# Designing a minibinder for ribosomal protein L6

The target is 50S ribosomal protein L6 from Leptospira.

Target sequence: MSRIGKAEIKLPDKVEVKQENANIKVKGPLGELSTPIFEGLSVKNENGIVKLERSSEDQKVVALHGLTRALLMNCVKGVSQGWEKILRSTGSVIEPKKEEKIW

Starting binder sequence: SYEDLSEEERERISNRRYSNIIDIYEDFVRKAPPDLYEIALKAVRSLLKEVRKLLRRNRRRSRRLIARLERLIAEAKAAAQ

A model of the two together, with the target as the first chain:
């Protein structure tokens, strides 16, 4: 079956995500960012669980799905806690925290 | 919070955001089918305009980001013929 479940993104507190036209707007404590969403994709946000769904298994849509998901994750990290940990680590000690396994 | 940061710290955070975005597009252009490059080009050109607006502070890191974007645009254009 499809890989839609692996596209889930659990939003940190105070982070909001919504699709506006051909963009995904991401708002959080550190600001607001937007990134394009491409043809064949849609955003579904249910109570802070965001899914980026494909309308088909076409190679082109699969490639655009990967691109859009990566950009969305960067926006979520950019407006939320990710930059706080970088600043607290001072210098170049930016260790990826033992991830919470959000697979 | 972001508002408590110095101007230099805010600039480092902003440069890191854009560097990550550029990494993502570079990977896409290198791996995706060439007929998708026109879509990526439109997005990357818009990103270049945004980064150039930030260059009013004229920092070395911003110049490196611009150079990376210009190379990415050239690479994608050559592949999309």
């Amino acid at each position: 079956m499809s890989r839609i479940g692996k596209a889930e993104i659990k939003l940190p507190d105070k982070v909001e995500v919504k699709q506006e036209n051909a963009n995904i707007k991401v708002k959080g404590p550190l600001g607001e960012l937007s990134t394009p969403i491409f043809e064949g994709l849609s955003v579904k946000n249910e109570n802070g669980i965001v899914k980026l769904e494909r309308s088909s298994e076409d190679q082109k849509v699969v490639a655009l799905h990967g691109l859009t998901r990566a950009l969305l994750m960067n926006c979520v990290k950019g407006v939320s806690q990710g930059w706080e940990k970088i600043l607290r680590s001072t210098g170049s000690v930016i260790e990826p925290k033992k991830e919470e396994k959000i697979w | 919070s972001y508002e408590d940061l110095s101007e230099e710290e805010r600039e480092r955070i902003s440069n890191r955001r854009y560097s990550n975005i550029i990494d993502i597009y570079e990977d896409f252009v290198r791996k995706a089918p060439p007929d998708l490059y026109e879509i990526a080009l439109k997005a990357v050109r818009s990103l270049l305009k945004e980064v150039r607006k930030l260059l009013r502070r004229n920092r070395r890191r911003s110049r490196r980001l611009i150079a990376r974007l210009e190379r990415l645009i050239a690479e994608a254009k050559a592949a999309a013929q």

All structures and binding outcomes here are computed predictions, not laboratory measurements.

## The contact face of binder helices 1 and 2

Candidate 1. Is the effect of the binder mutations I24A and L36W on affinity enhancing, neutral or detrimental?

Prediction: Strongly detrimental, so the starting design remains the baseline. There, I24 on helix 1 rests against target A70 and L71, and L36 on helix 2 against target K60 and L64. The candidate cannot be placed reliably on the target. Alanine may leave a gap or tryptophan may crowd its neighbours, but their effects cannot be separated.

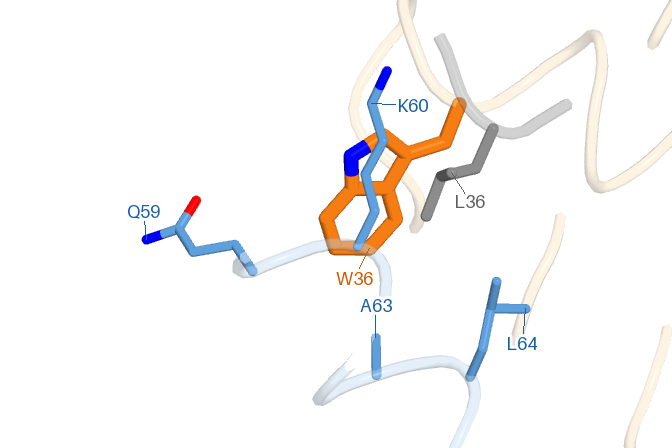
L36W beside target Q59, K60, A63 and L64, with the old side chain gray, the new one orange and target residues blue. Dashes in these pictures mark polar contacts in a single prediction; the description keeps to bonds found in a majority of the models.

Candidate 2. Would F28L hurt the binder's grip on the target?

Prediction: Yes, it should weaken binding severely. F28, on helix 1, lays its ring against target A63 and L67, whereas the leucine version finds no dependable binding position. Both side chains are hydrophobic, so the ring's size or flat shape probably matters.

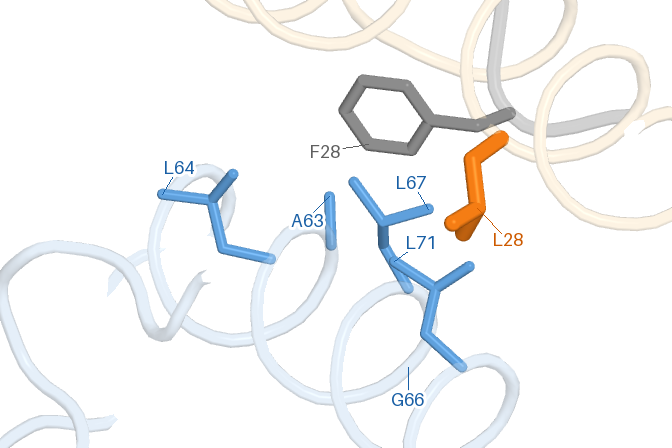
F28L with target A63, L64, L67 and L71.

Candidate 3. What does R17M do to complex formation?

Prediction: Complex formation is favoured, and this becomes the baseline. R17, on helix 1, touches target L33, G78 and W83 and hydrogen-bonds to the G78 backbone. Methionine keeps only L33 and W83. An uncharged side chain may suit these hydrophobic neighbours well enough to outweigh the lost bond.

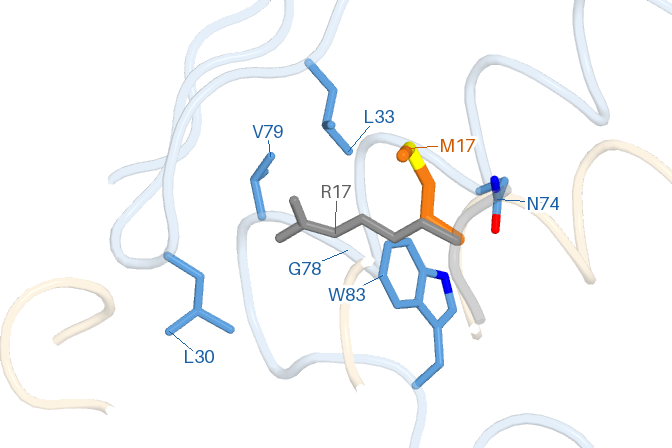
R17M among target L33, G78 and W83.

## Around target N74 and W83, and beyond

Candidate 4. How would you classify the joint effect of S1D, R16E and M17T on affinity?

Prediction: About neutral, leaving the baseline unchanged. Binder position 1 has no lasting contact in either form. On helix 1, E16 loses arginine's contact with target W83, while T17 trades target L33 and W83 for G78 and a backbone hydrogen bond to N74. The binder shifts: its Y2 leaves target L30, and its I13 moves from target W83 to L30, G31 and L33. Gains and losses may cancel.

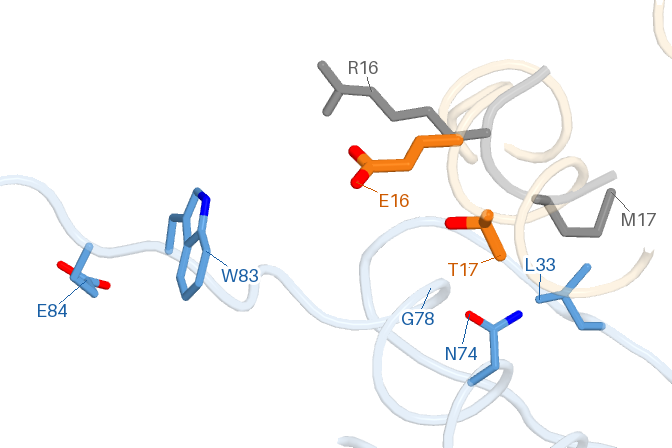
M17T and R16E with target L33, N74, G78 and W83.

Candidate 5. Would M17T with I24S loosen the binder's hold?

Prediction: No, it should improve it, and both mutations carry forward. T17 gives up target L33, touches G78 and hydrogen-bonds to W83. S24 replaces packing against target A70 and L71 with a hydrogen bond to N74. As the binder shifts, its N20 loses a hydrogen bond to N74, its Y2 reaches target Q81, and its L5 and I13 meet target L30. Small hydroxyl side chains seem to suit the polar groups here, though neither mutation earns the credit alone.

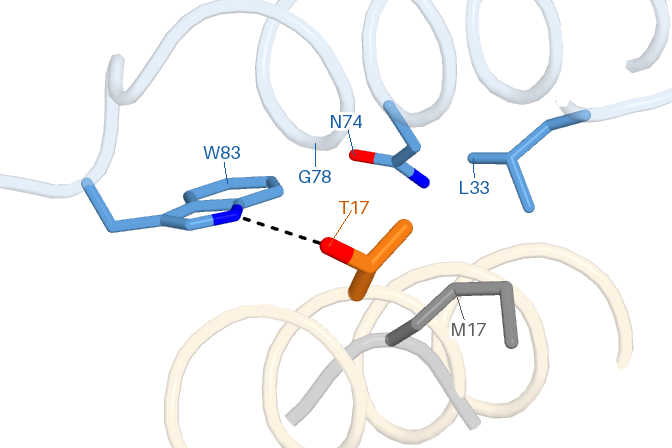
M17T beside target L33, N74, G78 and W83.

Candidate 6. How does R56E affect complex formation?

Prediction: Complex formation is disfavoured, so R56 stays. Neither side chain at this helix 3 position holds a target contact, yet the binder shifts and its L5 leaves target L30. The charge reversal may act indirectly; the contacts do not show how.

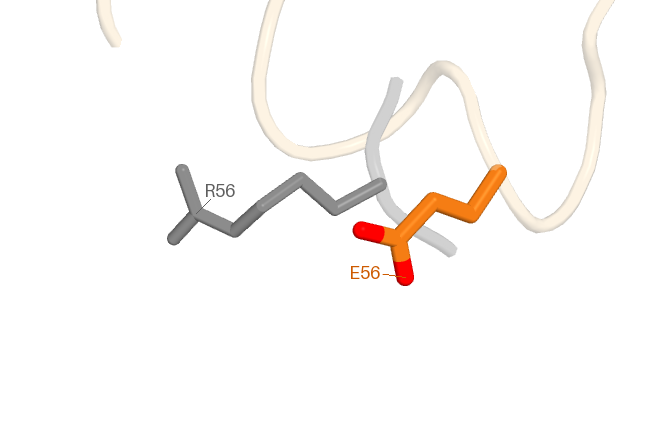
R56E, with no target residue near enough to draw.

Candidate 7. Are N20K and I21D together enhancing, neutral or detrimental for affinity?

Prediction: Highly detrimental. In baseline helix 1, N20 leans on target W83 and makes a backbone hydrogen bond to N74, while I21 grazes target L71, N74 and C75. No convincing complex emerges for the candidate. Partly burying two new charges could be costly, though either mutation might be responsible.

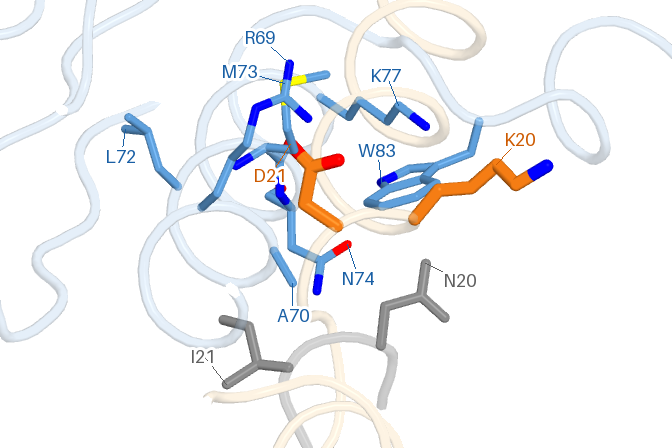
N20K and I21D with target A70, M73, N74, K77 and W83.

## The target's K60 to L67 stretch and its surroundings

Candidate 8. Would F28W hurt the binder's grip?

Prediction: Yes, binding is expected to weaken sharply. Binder F28 now touches target A63, L64 and L67, and tryptophan keeps only the leucines. The binder shifts, separating its Y2 from target Q81 and its L5 from target L30. Aromatic character is apparently not enough: with leucine also faring badly, this site seems to select for phenylalanine's shape.

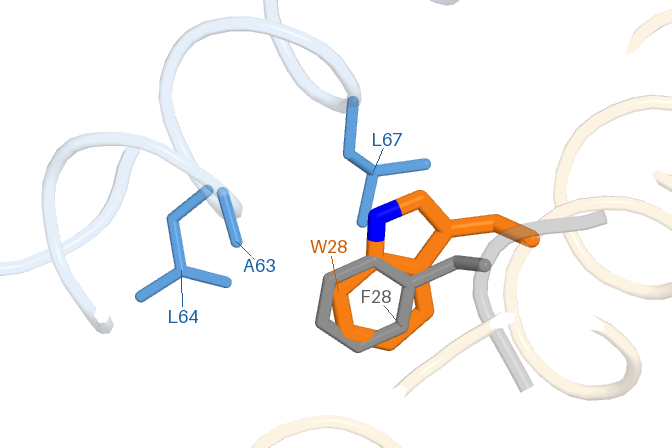
F28W against target A63, L64 and L67.

Candidate 9. What do R16M and L36Y do to complex formation?

Prediction: They disfavour it, and neither is kept. Binder M16 retains target W83 and adds I86. Where binder L36 touches only target K60, tyrosine also reaches Q59 and A63 and hydrogen-bonds to the K60 backbone. These added contacts do not explain the decline, although an accompanying shift of the binder may worsen the overall fit.

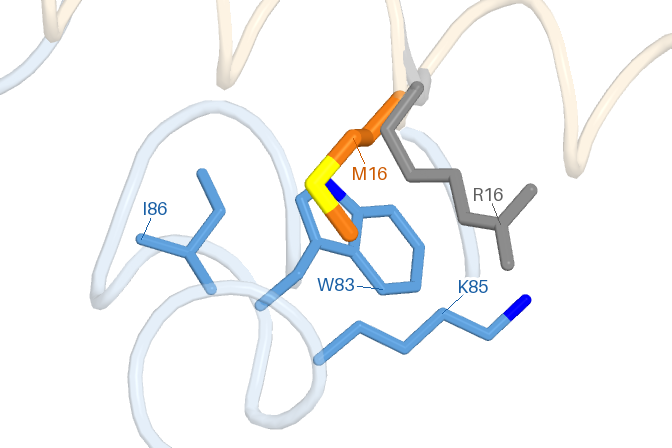
R16M near target W83, K85 and I86.

Candidate 10. How would you classify the effect of E9L, F28L and A43W on affinity?

Prediction: Severely detrimental. In the baseline, E9 on helix 1 only brushes target S89, F28 covers target A63, L64 and L67, and A43 on helix 2 sits against target P36 and F38. The candidate has no trustworthy bound arrangement. Tryptophan may overfill alanine's space, but F28L, already damaging alone, could be enough.

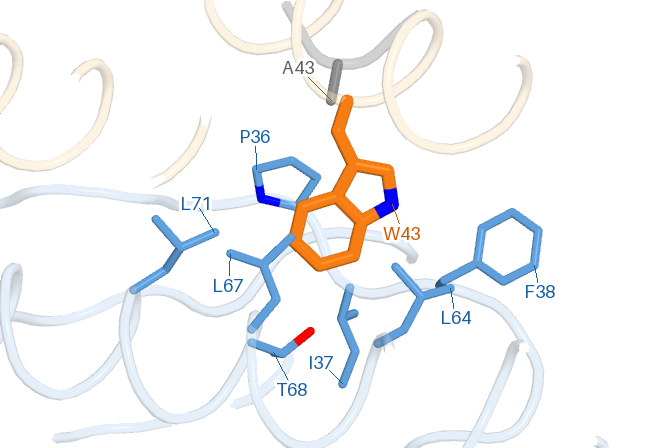
A43W with target P36, F38, L64 and L67.

## The rim and outer surface

Candidate 11. Would E26R, L55P and S62L weaken the binder's hold?

Prediction: No, they should strengthen it, and all three join the baseline. They lie in helix 1, a loop and helix 3 respectively, without persistent target contacts before or after. Elsewhere, binder D35 gains contact with target K60, and binder L36 with target L64. The mutations may adjust how the binder's helices sit together, but the contacts single out none of them.

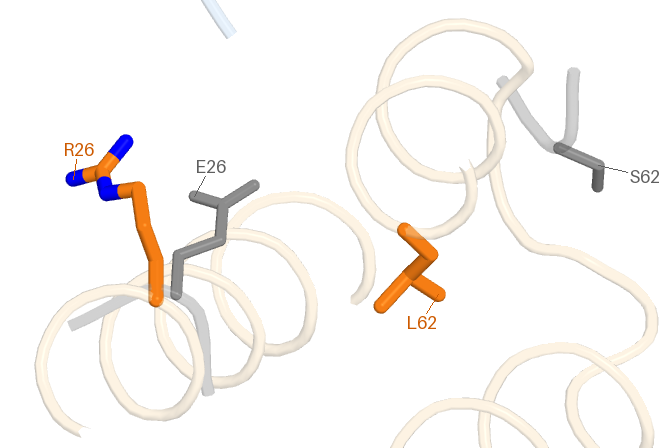
E26R and S62L, with no target residue within drawing range.

Candidate 12. What happens to complex formation with Y2E and D35E?

Prediction: It is essentially unaffected, and the baseline stands. The binder's loop residue Y2 touches target P29, L30, S80 and Q81, all of which glutamate gives up. On helix 2, E35 still touches target K60 but lacks aspartate's salt bridge. Neither the tyrosine's packing nor that bridge appears essential.

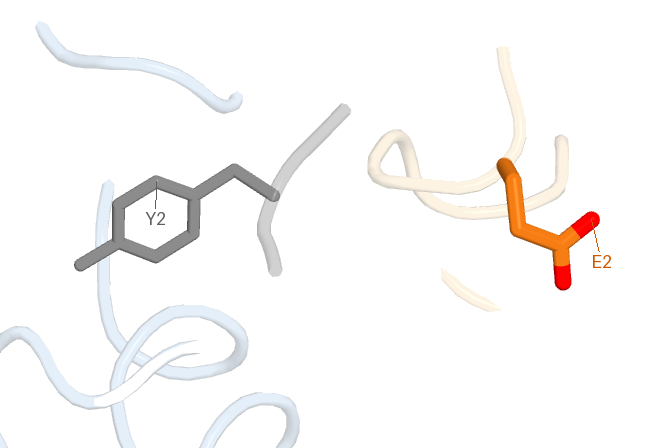
Y2E, with no target residue close enough to show.

Candidate 13. Is the effect of R10Y with D35F on affinity enhancing, neutral or detrimental?

Prediction: Detrimental. R10, on helix 1, skims target P29 and L30, while tyrosine there makes no lasting contact. Binder F35 lies against target Q59 and K60 but cannot form the salt bridge. The binder also moves, and its I21 loses target L71. Since candidate 12 tolerates losing the bridge, this displacement may matter more.

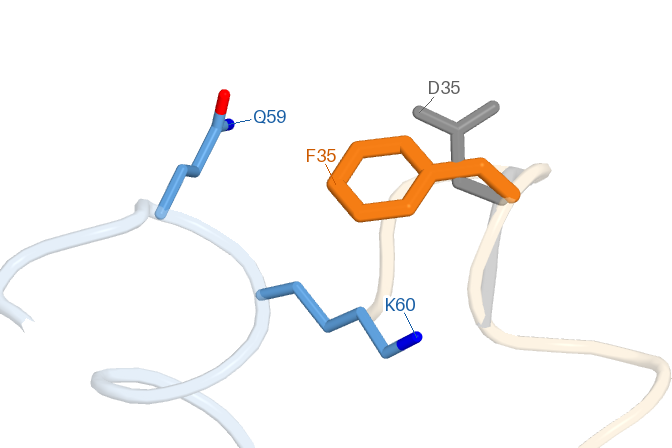
D35F beside target Q59 and K60.

## The centre of the interface

Candidate 14. Would R16Q with F28L hurt the binder's grip?

Prediction: Yes, it should weaken binding. Binder Q16 keeps arginine's contact with target W83, while L28 holds target A63 and L67 but loses L64. The binder shifts, and its D35 loses both packing and salt bridge with target K60. F28L is the likelier cause given its earlier result, though the penalty is milder in this setting.

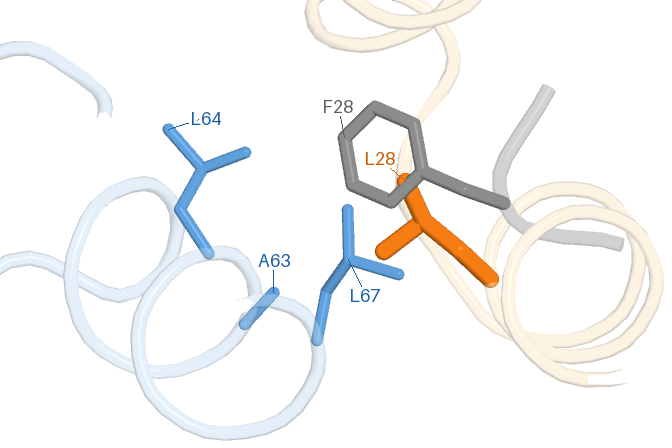
F28L against target A63, L64 and L67.

Candidate 15. How do S24D and L36K affect complex formation?

Prediction: It is strongly disfavoured. Baseline S24 hydrogen-bonds to target N74, and L36 nestles against target K60 and L64. The candidate's placement is too uncertain to assign contacts. Aspartate may bury a charge where a neutral hydroxyl fits, and lysine may repel K60 while matching L64 poorly.

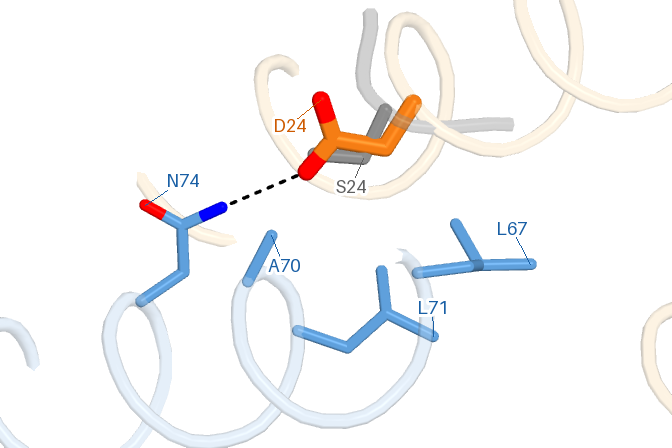
S24D among target L67, A70, L71 and N74.

Candidate 16. How would you classify the effect of R16M, T17V and F28S on affinity?

Prediction: Strongly detrimental. Baseline R16 and T17 both engage target W83, and F28 covers target A63, L64 and L67; the candidate yields no reliable complex. Valine resembles threonine in shape but lacks its hydrogen-bonding hydroxyl, and serine cannot replace a large nonpolar ring. Losing F28 is a plausible main cause, though it is not isolated here.

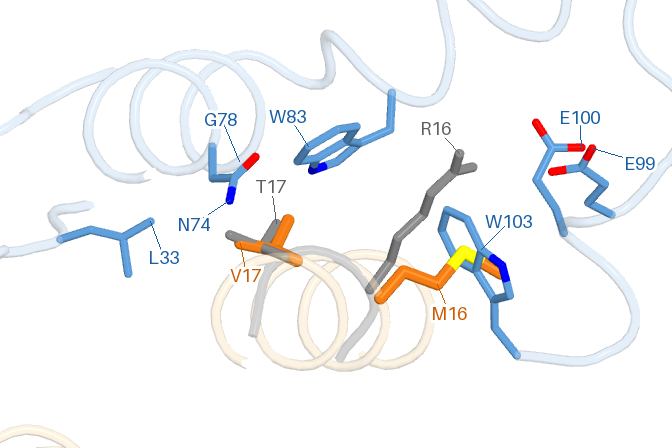
T17V and R16M with target L33, N74, G78 and W83.

Candidate 17. Would L5M, R16D and Y25K loosen the binder's hold?

Prediction: Yes, binding should be far weaker. In the baseline, loop residue L5 grazes target L30, R16 rests on target W83, and Y25 on helix 1 covers target L67 and L71. None of the replacements keeps a stable contact, and the binder sits in a different arrangement. Swapping a ring for a charge beside two leucines is a likely cost, but the other mutations may contribute.

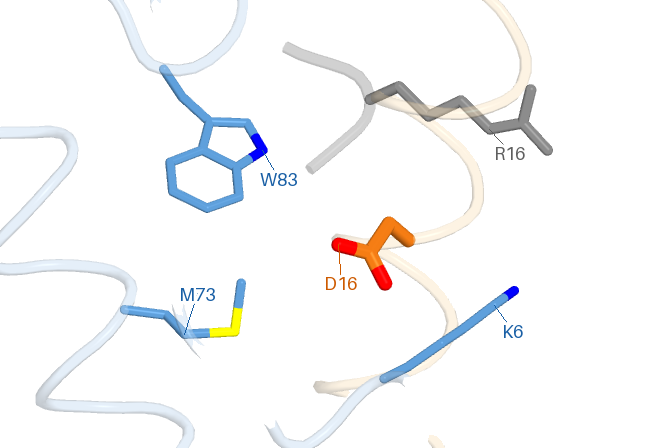
R16D with target K6, M73 and W83.

## The whole interface

The best design is candidate 11, predicted to bind far better than the start and modelled with a confident interface. It carries R17T (by way of methionine), I24S, E26R, L55P and S62L.

Final binder sequence: SYEDLSEEERERISNRTYSNIIDSYRDFVRKAPPDLYEIALKAVRSLLKEVRKLPRRNRRRLRRLIARLERLIAEAKAAAQ

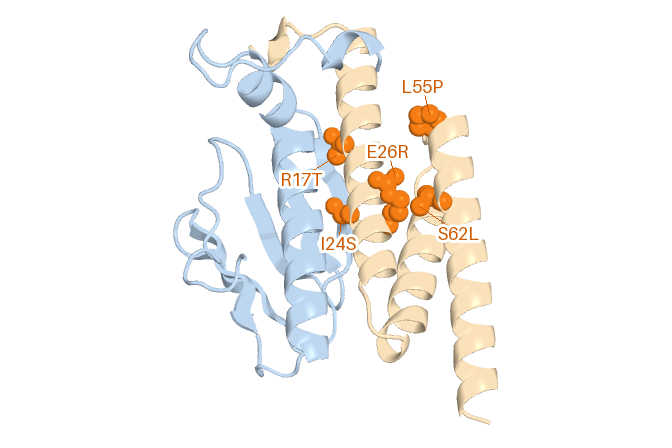
The final complex, with the target pale blue, the binder pale orange and side chains that differ from the start as orange spheres.

The predictions favour a closely fitted hydrophobic face against target A63, L64, L67 and L71. Phenylalanine at binder position 28 is the clearest preference, since leucine and tryptophan each fare much worse as single mutations. Binder I21, Y25 and L36 extend that face, although their evidence comes from combined mutations. Binder I39 and A43 cover target F38, and binder I13 and Y18 meet target L30 and L33 respectively.

Beside this face, the predictions favour small, neutral hydrogen-bonding side chains, taken as a pair: binder T17 for target W83 and binder S24 for target N74. Binder Y2 and D35 look more negotiable, and positions away from the target can still help or harm.

The changes to avoid, on these predictions, are replacing binder F28, reversing the charge of R56 and, less certainly, adding bulky rings at 36 or 43 or charges at 20, 21, 24, 25 or 36. A good fit appears to matter more to this target than extra contacts.